# Recognition of a polymerase beta nucleotidyltransferase domain by a minibinder

The surface covered by this 90-residue minibinder was a largely hydrophobic helix face, bordered by acidic side chains and the edge of a strand. It belonged to a polymerase beta nucleotidyltransferase domain-containing protein from the Terrabacteria group.

Target sequence: MKNIETIALEVINEYPIKRAAFFGSAARGDMTATSDIDMLVEFLPDTRGILFFSLQIDLEEAFNRTVDLITFDALQHEAKEQFKKNVRQDVRIIYEREN

Starting binder: SAAEGENEDFIAERLKRRLKRAGPKERRKLILNVLKNMIRILQKRGIDPDDPEFIKFLTKMLDVLMEAAKDDPEIRKKVEDVKKIVESLA

Predicted structure:
């Protein structure tokens, strides 16, 4: 059985992604069998917004569960400070493109 | 695939299939998650919402969500609220 990092990377490698991370229980390693998979992503510049939704669907199909996908930019501008703090506490980078 | 992912009808049809196979609890989560991300993107943080094809795509996605929410008045109301926002941009 593939681990969640391997599954995510197989999908991400087909997208113009600068970096990607898990957060929440996925980052901590305490997921249950029914846990949502919490992910952060940063696309390369000039990426069309349609690809965000395509990526989310591909990830959900690959994991066969709900993925809460957020961009790093959206997190930075999130008005709910406690939400931002909670997410940032448990971030685990799984992919970063080298230039 | 990213190449197939740029086809608006393909994405909407995949969302429709995912929603159809989901149980009611999972379906509600999926709808709310898509709506949340539409709002985040429309707040112009790293993705340009002024693309007319993107607005057309969001409309197609919202139609899929409306059908998926037909038996859930609370969720349907939330989809309708986002739909009004997107229509105001069209």
């Amino acid at each position: 059985m593939k681990n969640i990092e391997t599954i995510a990377l197989e999908v991400i490698n087909e997208y113009p992604i600068k970096r990607a991370a898990f957060f929440g229980s996925a980052a901590r390693g305490d997921m249950t069998a029914t846990s949502d998979i919490d992910m952060l992503v940063e696309f390369l510049p000039d990426t069309r917004g349609i690809l965000f939704f395509s990526l989310q669907i591909d990830l959900e199909e690959a994991f066969n569960r709900t993925v809460d996908l957020i961009t790093f930019d959206a997190l930075q501008h999130e008005a709910k400070e406690q939400f931002k703090k909670n997410v940032r506490q448990d971030v685990r980078i799984i992919y970063e493109r080298e230039n | 695939s990213a190449a197939e992912g740029e086809n608006e009808d393909f994405i909407a049809e995949r969302l429709k299939r995912r929603l159809k196979r989901a149980g009611p609890k999972e379906r509600r989560k999926l709808i709310l998650n898509v709506l949340k991300n539409m709002i985040r993107i429309l707040q112009k943080r790293g993705i340009d919402p002024d693309d007319p094809e993107f607005i057309k795509f969001l409309t197609k996605m919202l139609d899929v969500l409306m059908e998926a929410a037909k038996d859930d008045p609370e969720i349907r109301k939330k989809v309708e609220d986002v739909k009004k926002i997107v229509e105001s941009l069209a």

At the outset, the binder's second, third and fourth helices gathered around target Ile50, Phe52, Phe53 and Ile57. All structures and outcomes described here were predicted by a model, and none was measured.

## Trial 1: L30K+N33E+N37L+R45H

By the model's reckoning, L30K+N33E+N37L+R45H was a far weaker binder than the starting design, and it was dropped. No reliable pose emerged. Binder Asn33 and Asn37 had hydrogen-bonded to the target backbone at Val67 and Leu69, respectively. Leucine cannot make such a bond, and glutamate may suit the acidic surroundings poorly, but no single replacement could be blamed.

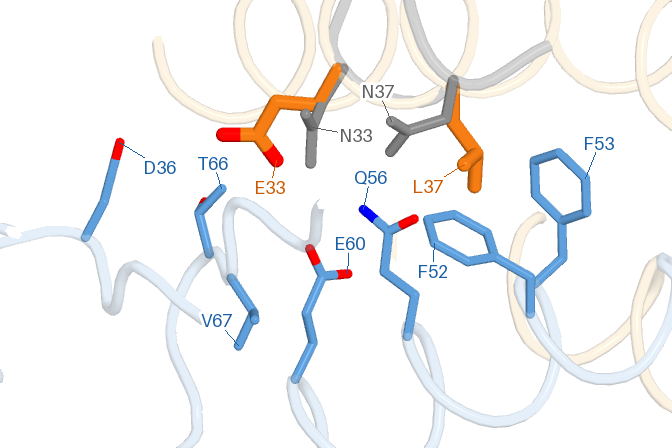
N37L and N33E laid onto the earlier pose near target Phe52, Gln56 and Val67, with old side chains gray, new ones orange and target residues blue. The close-ups each come from a single predicted structure, whose polar contacts are dashed; only those that persist from model to model count as bonds in the text.

## Trial 2: L30I+I41L+R45K+E53K

The predicted grip of L30I+I41L+R45K+E53K neither tightened nor loosened, so the starting design stayed. Binder Leu41 lay against target Phe52 and Phe53 as isoleucine had, while Lys45 gave up the arginine's contact with target His77. Binder positions 30 and 53 remained marginal to the interface.

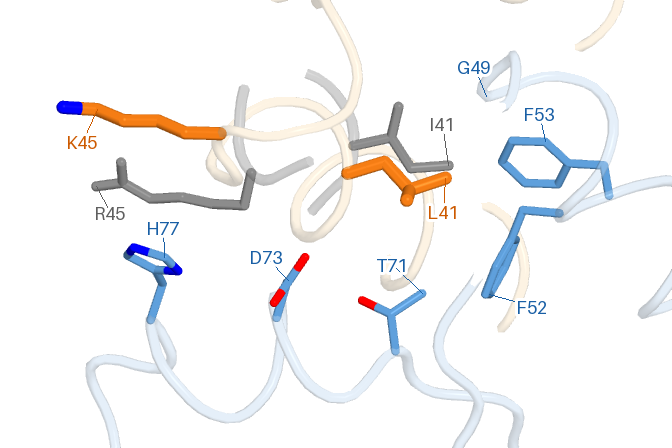
I41L and R45K beside target Phe52, Phe53, Asp73 and His77.

## Trial 3: R45G

The R45G variant was predicted to bind better and became the best design so far. The binder's loop arginine had rested on target His77, whereas glycine only grazed target Thr71, Asp73 and Ala74. Binder Lys44 took over the His77 contact, and Arg40 formed a salt bridge with target Asp68. Glycine's small size and flexibility may have let the loop settle more comfortably.

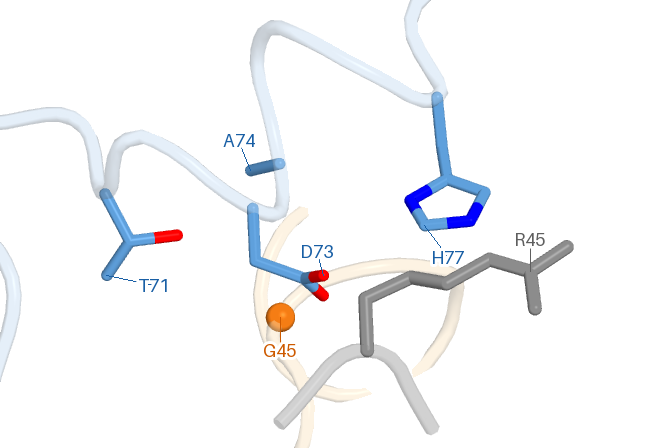
R45G near target Thr71, Asp73, Ala74 and His77.

## Trial 4: N37I

Once N37I was introduced, the binder became far weaker in the prediction, and the replacement was discarded. The asparagine, in the binder's third helix, had touched target Phe52 and hydrogen-bonded to Gln56. Isoleucine has no polar group to offer that partner, a plausible cause, although the variant gave no dependable pose to inspect.

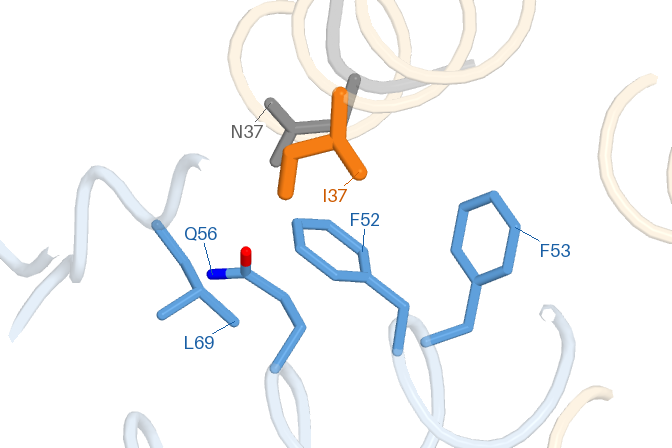
N37I among target Phe52, Phe53, Gln56 and Leu69.

## Trial 5: K44H

The model rated K44H about as good a binder as the best design so far, and it was not adopted. In the binder's loop, histidine exchanged the lysine's hydrogen bond to the backbone of target His77 for packing on Ala74, while still touching His77. The trade was apparently even.

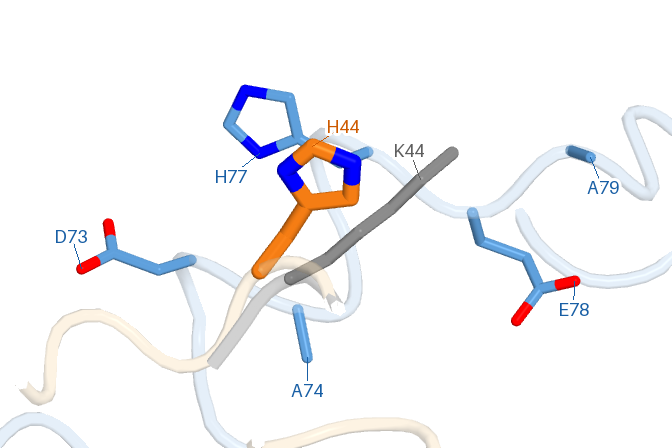
K44H beside target Ala74 and His77.

## Trial 6: G5K

With G5K, the modelled grip was essentially unchanged, and the replacement was set aside. The glycine in the binder's first helix had skimmed target Ile50 and Leu51. Lysine reached target Glu14 and Tyr15, and its backbone hydrogen-bonded to Ser54, yet these added contacts brought no evident benefit.

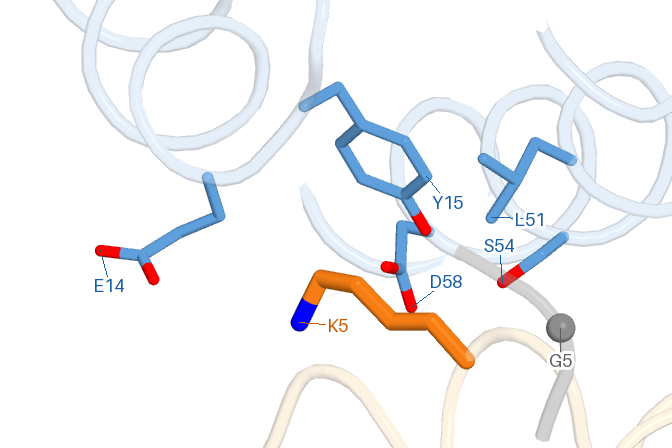
G5K near target Glu14, Tyr15 and Ser54, with the old binder laid onto the new pose.

## Trial 7: R21K

The R21K variant was expected to bind about as well and was not kept. Neither side chain at this position in the binder's second helix made lasting contact with the target, and both carry a positive charge.

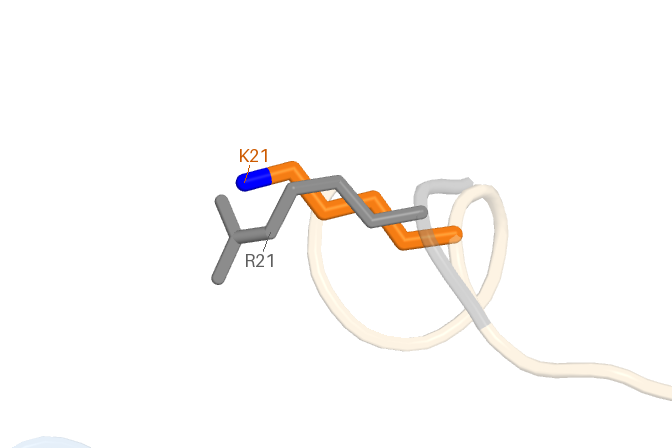
R21K, with no target residue close enough to be drawn.

## Trial 8: I11F+R40F

With I11F+R40F in place, the binder became weaker in the model, and the pair was dropped. Binder Phe11 added target Phe53 and Ile57 to the isoleucine's partners, Ile50 and Ser54. Binder Phe40 reached target Ala74 and Phe83 but forfeited the salt bridge to Asp68, and Arg14 lost its bridge to target Glu61. The wider hydrophobic contact may not have repaid the lost charge pairing.

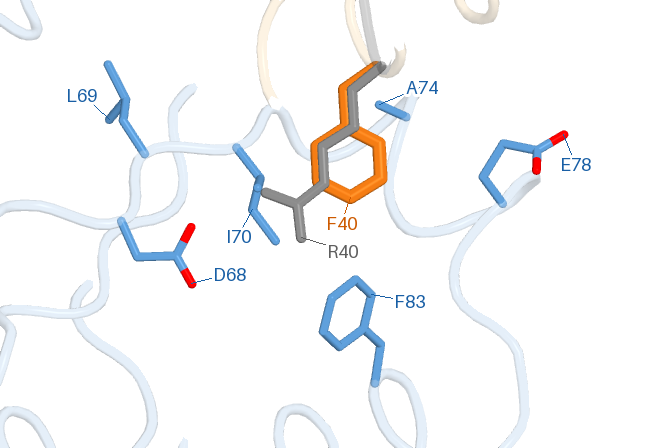
R40F near target Asp68, Ile70, Ala74 and Phe83.

## Trial 9: E8M+R14W+G46E+E53K

As the model judged it, E8M+R14W+G46E+E53K was far weaker than the best design so far, and it was abandoned. Its placement on the target was uncertain. Tryptophan could not reproduce the salt bridges from binder Arg14 to target Asp58 and Glu61, and G46E put an acid where the binder's backbone had bonded to target Asp73. Either might have contributed.

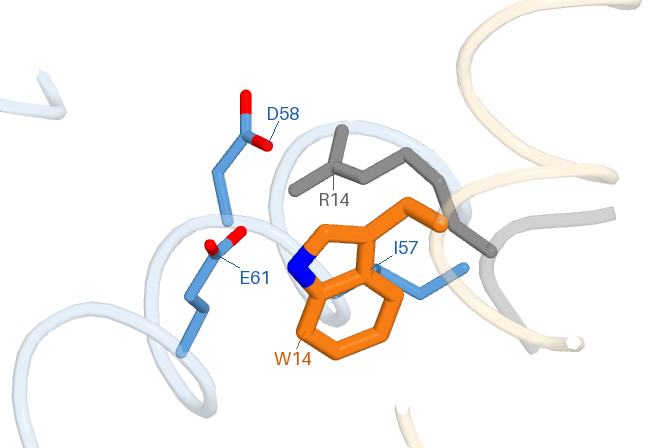
R14W beside target Ile57, Asp58 and Glu61.

## Trial 10: R18L

The computed grip of the R18L variant tightened, making it the best design so far. The arginine, in the binder's second helix, had paired with target Glu60; leucine lay against Ile57 and Glu61 instead. Binder Val34 and Asn37 also gained contact with target Phe53, while Lys36 and Arg40 lost their bridges to target Asp68. A snugger hydrophobic fit probably outweighed these salt bridges, which often contribute little when exposed to water.

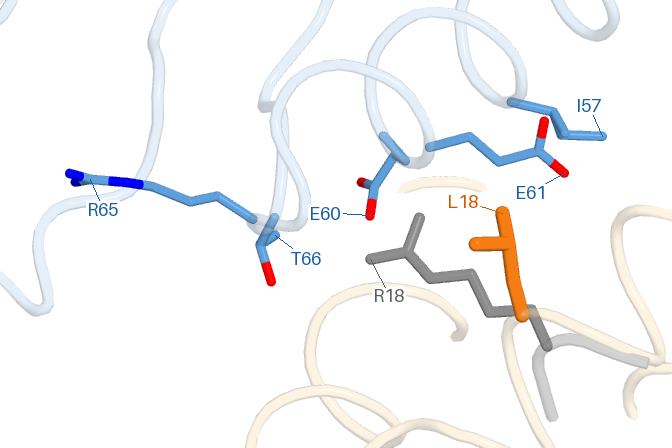
R18L near target Ile57, Glu60 and Glu61.

## Trial 11: G5K+E6Q+A22N+K44H

The G5K+E6Q+A22N+K44H variant bound better in the prediction, and all four replacements were carried forward. Binder Lys5 now formed salt bridges with target Glu14 and Asp58, and Gln6 hydrogen-bonded to target Arg48 in place of the glutamate's salt bridge. Binder His44 rested on target His77, while Asn22 stayed clear of the interface. G5K and K44H had each been neutral on an earlier design, so the gain may have depended on the combination or on the other replacements.

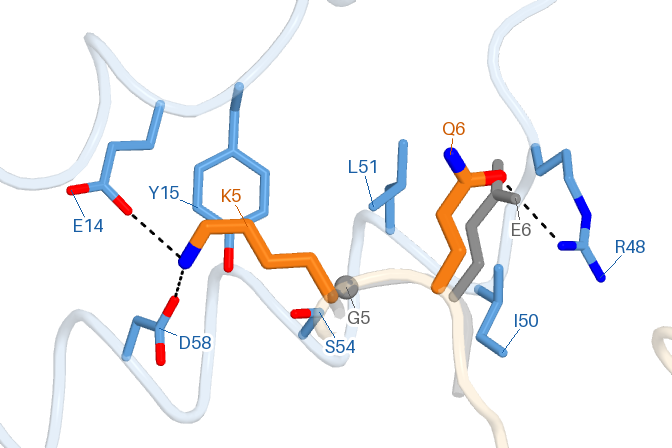
G5K and E6Q near target Glu14, Tyr15, Arg48 and Asp58.

## Trial 12: E8W+L18F

Introducing E8W+L18F left the binder far weaker by prediction, and neither replacement was kept. Binder Trp8 touched target Ile50 as glutamate had. Binder Phe18 left target Ile57 to lie against Glu60 and Glu61, and Val34 lost target Phe53. The rings may have been too bulky for close packing, though their effects were not separated.

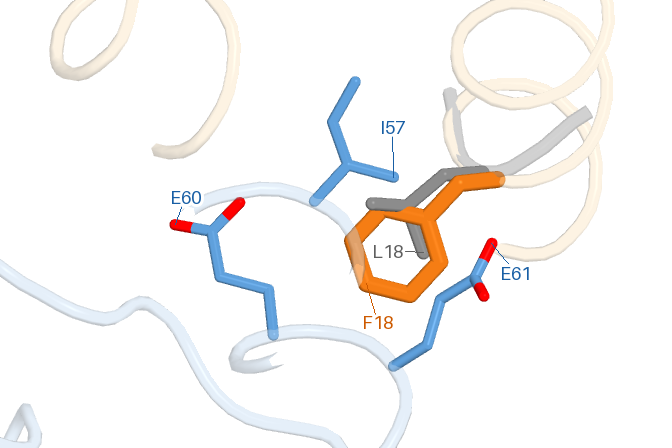
L18F beside target Ile57, Glu60 and Glu61.

## Trial 13: L30I+N33Q+I41V+E87K

In the model's estimate, L30I+N33Q+I41V+E87K was weaker than the best design so far, which stood. Binder Gln33 gained a hydrogen bond to target Asp68, Val41 still met target Phe52 and Phe53, and positions 30 and 87 made little or no contact. However, binder Arg14 lost its bridge to target Glu61, and Val34 parted from target Phe53. These losses, or valine's smaller bulk, might explain the decline.

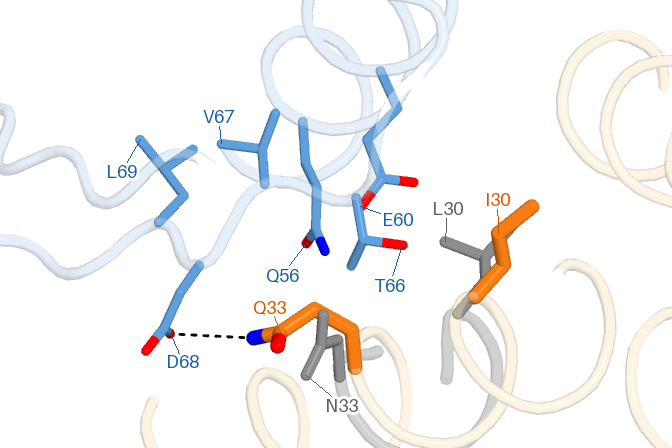
N33Q and L30I near target Glu60, Thr66, Val67 and Asp68.

## Trial 14: I11V+I47L

The predicted hold of I11V+I47L tightened, and it became the best design so far. Binder Val11 preserved the contacts with target Ile50 and Ser54. In the binder's loop, Leu47 reached target Phe43 and Thr47 as well as Gly49, the isoleucine's partner. Leucine's different branching may have improved the fit, even with binder Asp48 drawn near the like-charged target Asp46, but neither replacement was tested alone.

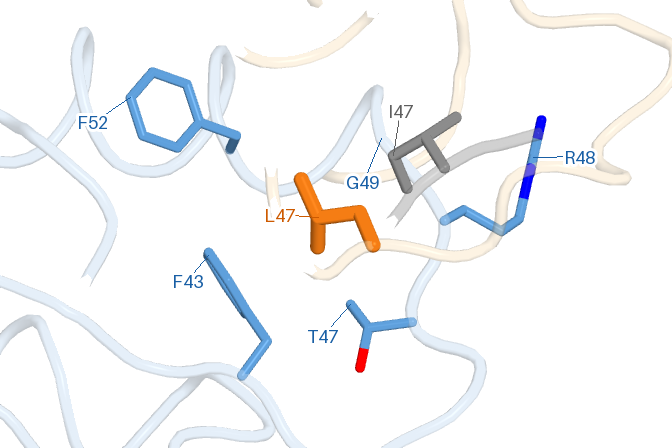
I47L near target Phe43, Thr47 and Gly49, with the old binder laid onto the new pose.

## Trial 15: N37I

On this background, the N37I variant was computed to bind worse and was not kept. Isoleucine packed against target Phe52, Phe53 and Gln56 but lacked the asparagine's hydrogen bonds to Gln56 and the Leu69 backbone. New hydrogen bonds from binder Asn33 apparently did not compensate.

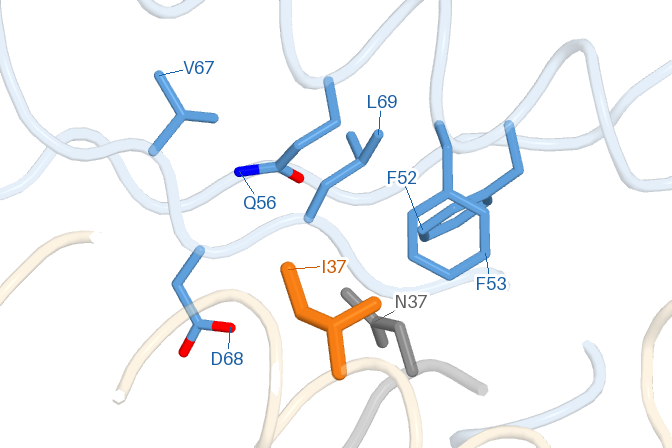
N37I among target Phe52, Phe53, Gln56 and Leu69.

## Trial 16: A2L

Once A2L was introduced, the modelled binding was neither tighter nor weaker, and alanine was retained. Near the binder's amino terminus, leucine reached target Leu51 where alanine had no stable contact, but binder Gln6 lost its hydrogen bond to target Arg48. The two changes may have cancelled.

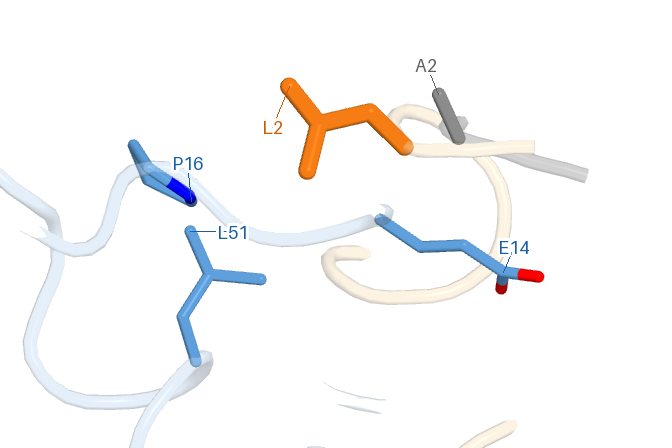
A2L near target Glu14, Pro16 and Leu51.

## Trial 17: M38K

By the model's account, M38K was a far weaker binder than the best design so far, and it was discarded. Lysine, like methionine, reached from the binder's third helix to target Phe53, although neighbouring Asn37 lost contact with that ring. The likely cost was placing a charge in a hydrophobic cluster, away from water.

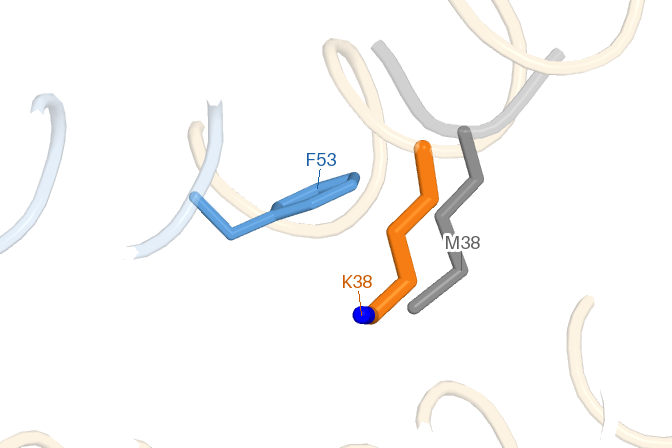
M38K against target Phe53.

## Trial 18: K25E+V34T

The expected grip of K25E+V34T stayed about the same, and the pair was not adopted. Binder position 25 had no persistent target contact with either charge. Binder Thr34, similar in shape to valine, kept the contact with target Phe53, suggesting that a hydroxyl was tolerable there.

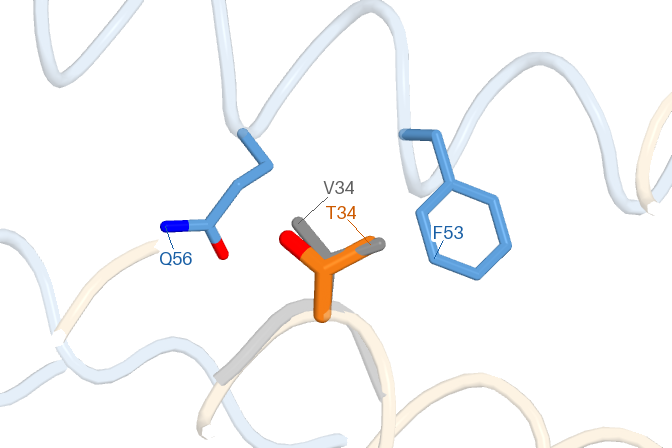
V34T near target Phe53 and Gln56.

## Trial 19: N37H

The N37H variant was predicted to bind far worse and was dropped. Histidine kept the asparagine's hydrogen bonds to target Gln56 and the Leu69 backbone, and additionally pressed on Asp68 and Leu69. Elsewhere, binder Gln6 lost its bond to target Arg48, and Leu47 lost target Thr47. The local contacts did not explain so large a decline, though the bigger ring may have shifted the binder.

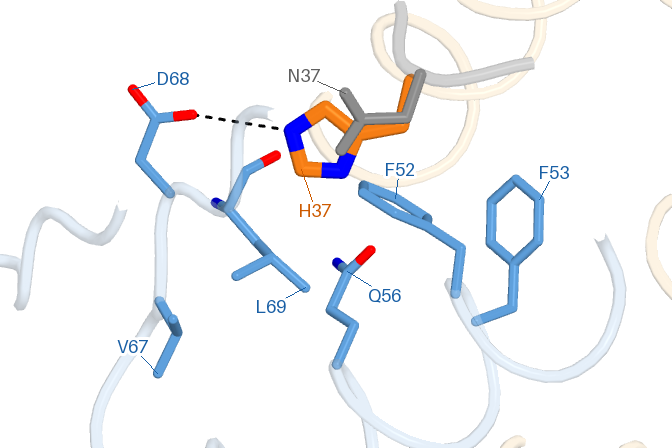
N37H among target Phe52, Gln56, Asp68 and Leu69.

## The final design and the target's preferences

The best design overall came from trial 14 and carried G5K+E6Q+I11V+R18L+A22N+K44H+R45G+I47L. It was predicted to bind far better than the starting design, with a confidently modelled interface.

Final binder: SAAEKQNEDFVAERLKRLLKRNGPKERRKLILNVLKNMIRILQHGGLDPDDPEFIKFLTKMLDVLMEAAKDDPEIRKKVEDVKKIVESLA

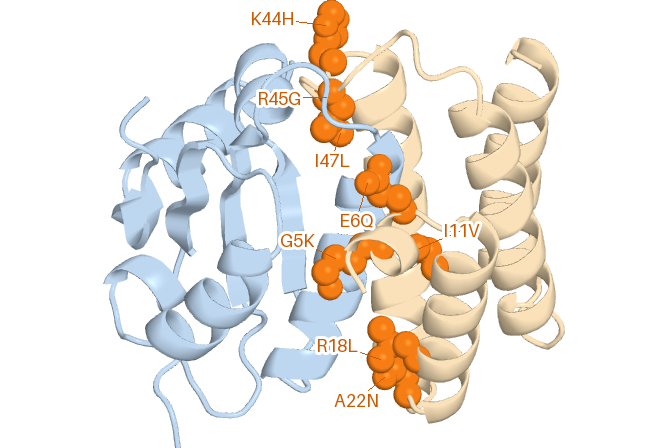
The whole final complex, with the target pale blue, the binder pale orange and side chains that differ from the start as orange spheres.

The predictions favored a hydrophobic enclosure for target Phe53, supplied by binder Val34, Met38, Ile41, Phe54, Phe57, Leu58 and Met61. Beside it, they favored asparagine at binder position 37, compact and able to hydrogen-bond to target Gln56 and the Leu69 backbone. Leucine suited binder position 18, against target Ile57, and glycine suited position 45, in the loop passing target Thr71.

Around the rim, the favored design paired binder Lys5 and Arg14 with the target's acidic Glu14, Asp58 and Glu61, and placed Val11 on target Ile50 and Leu47 on target Phe43, although their individual worth was not established. The predictions argued against a charge at binder position 38 and against hydrophobic or larger residues at 37. Variants that added aromatic rings to the binder's second helix also fared poorly, always alongside other replacements. Additional contacts alone did not reliably improve predicted binding.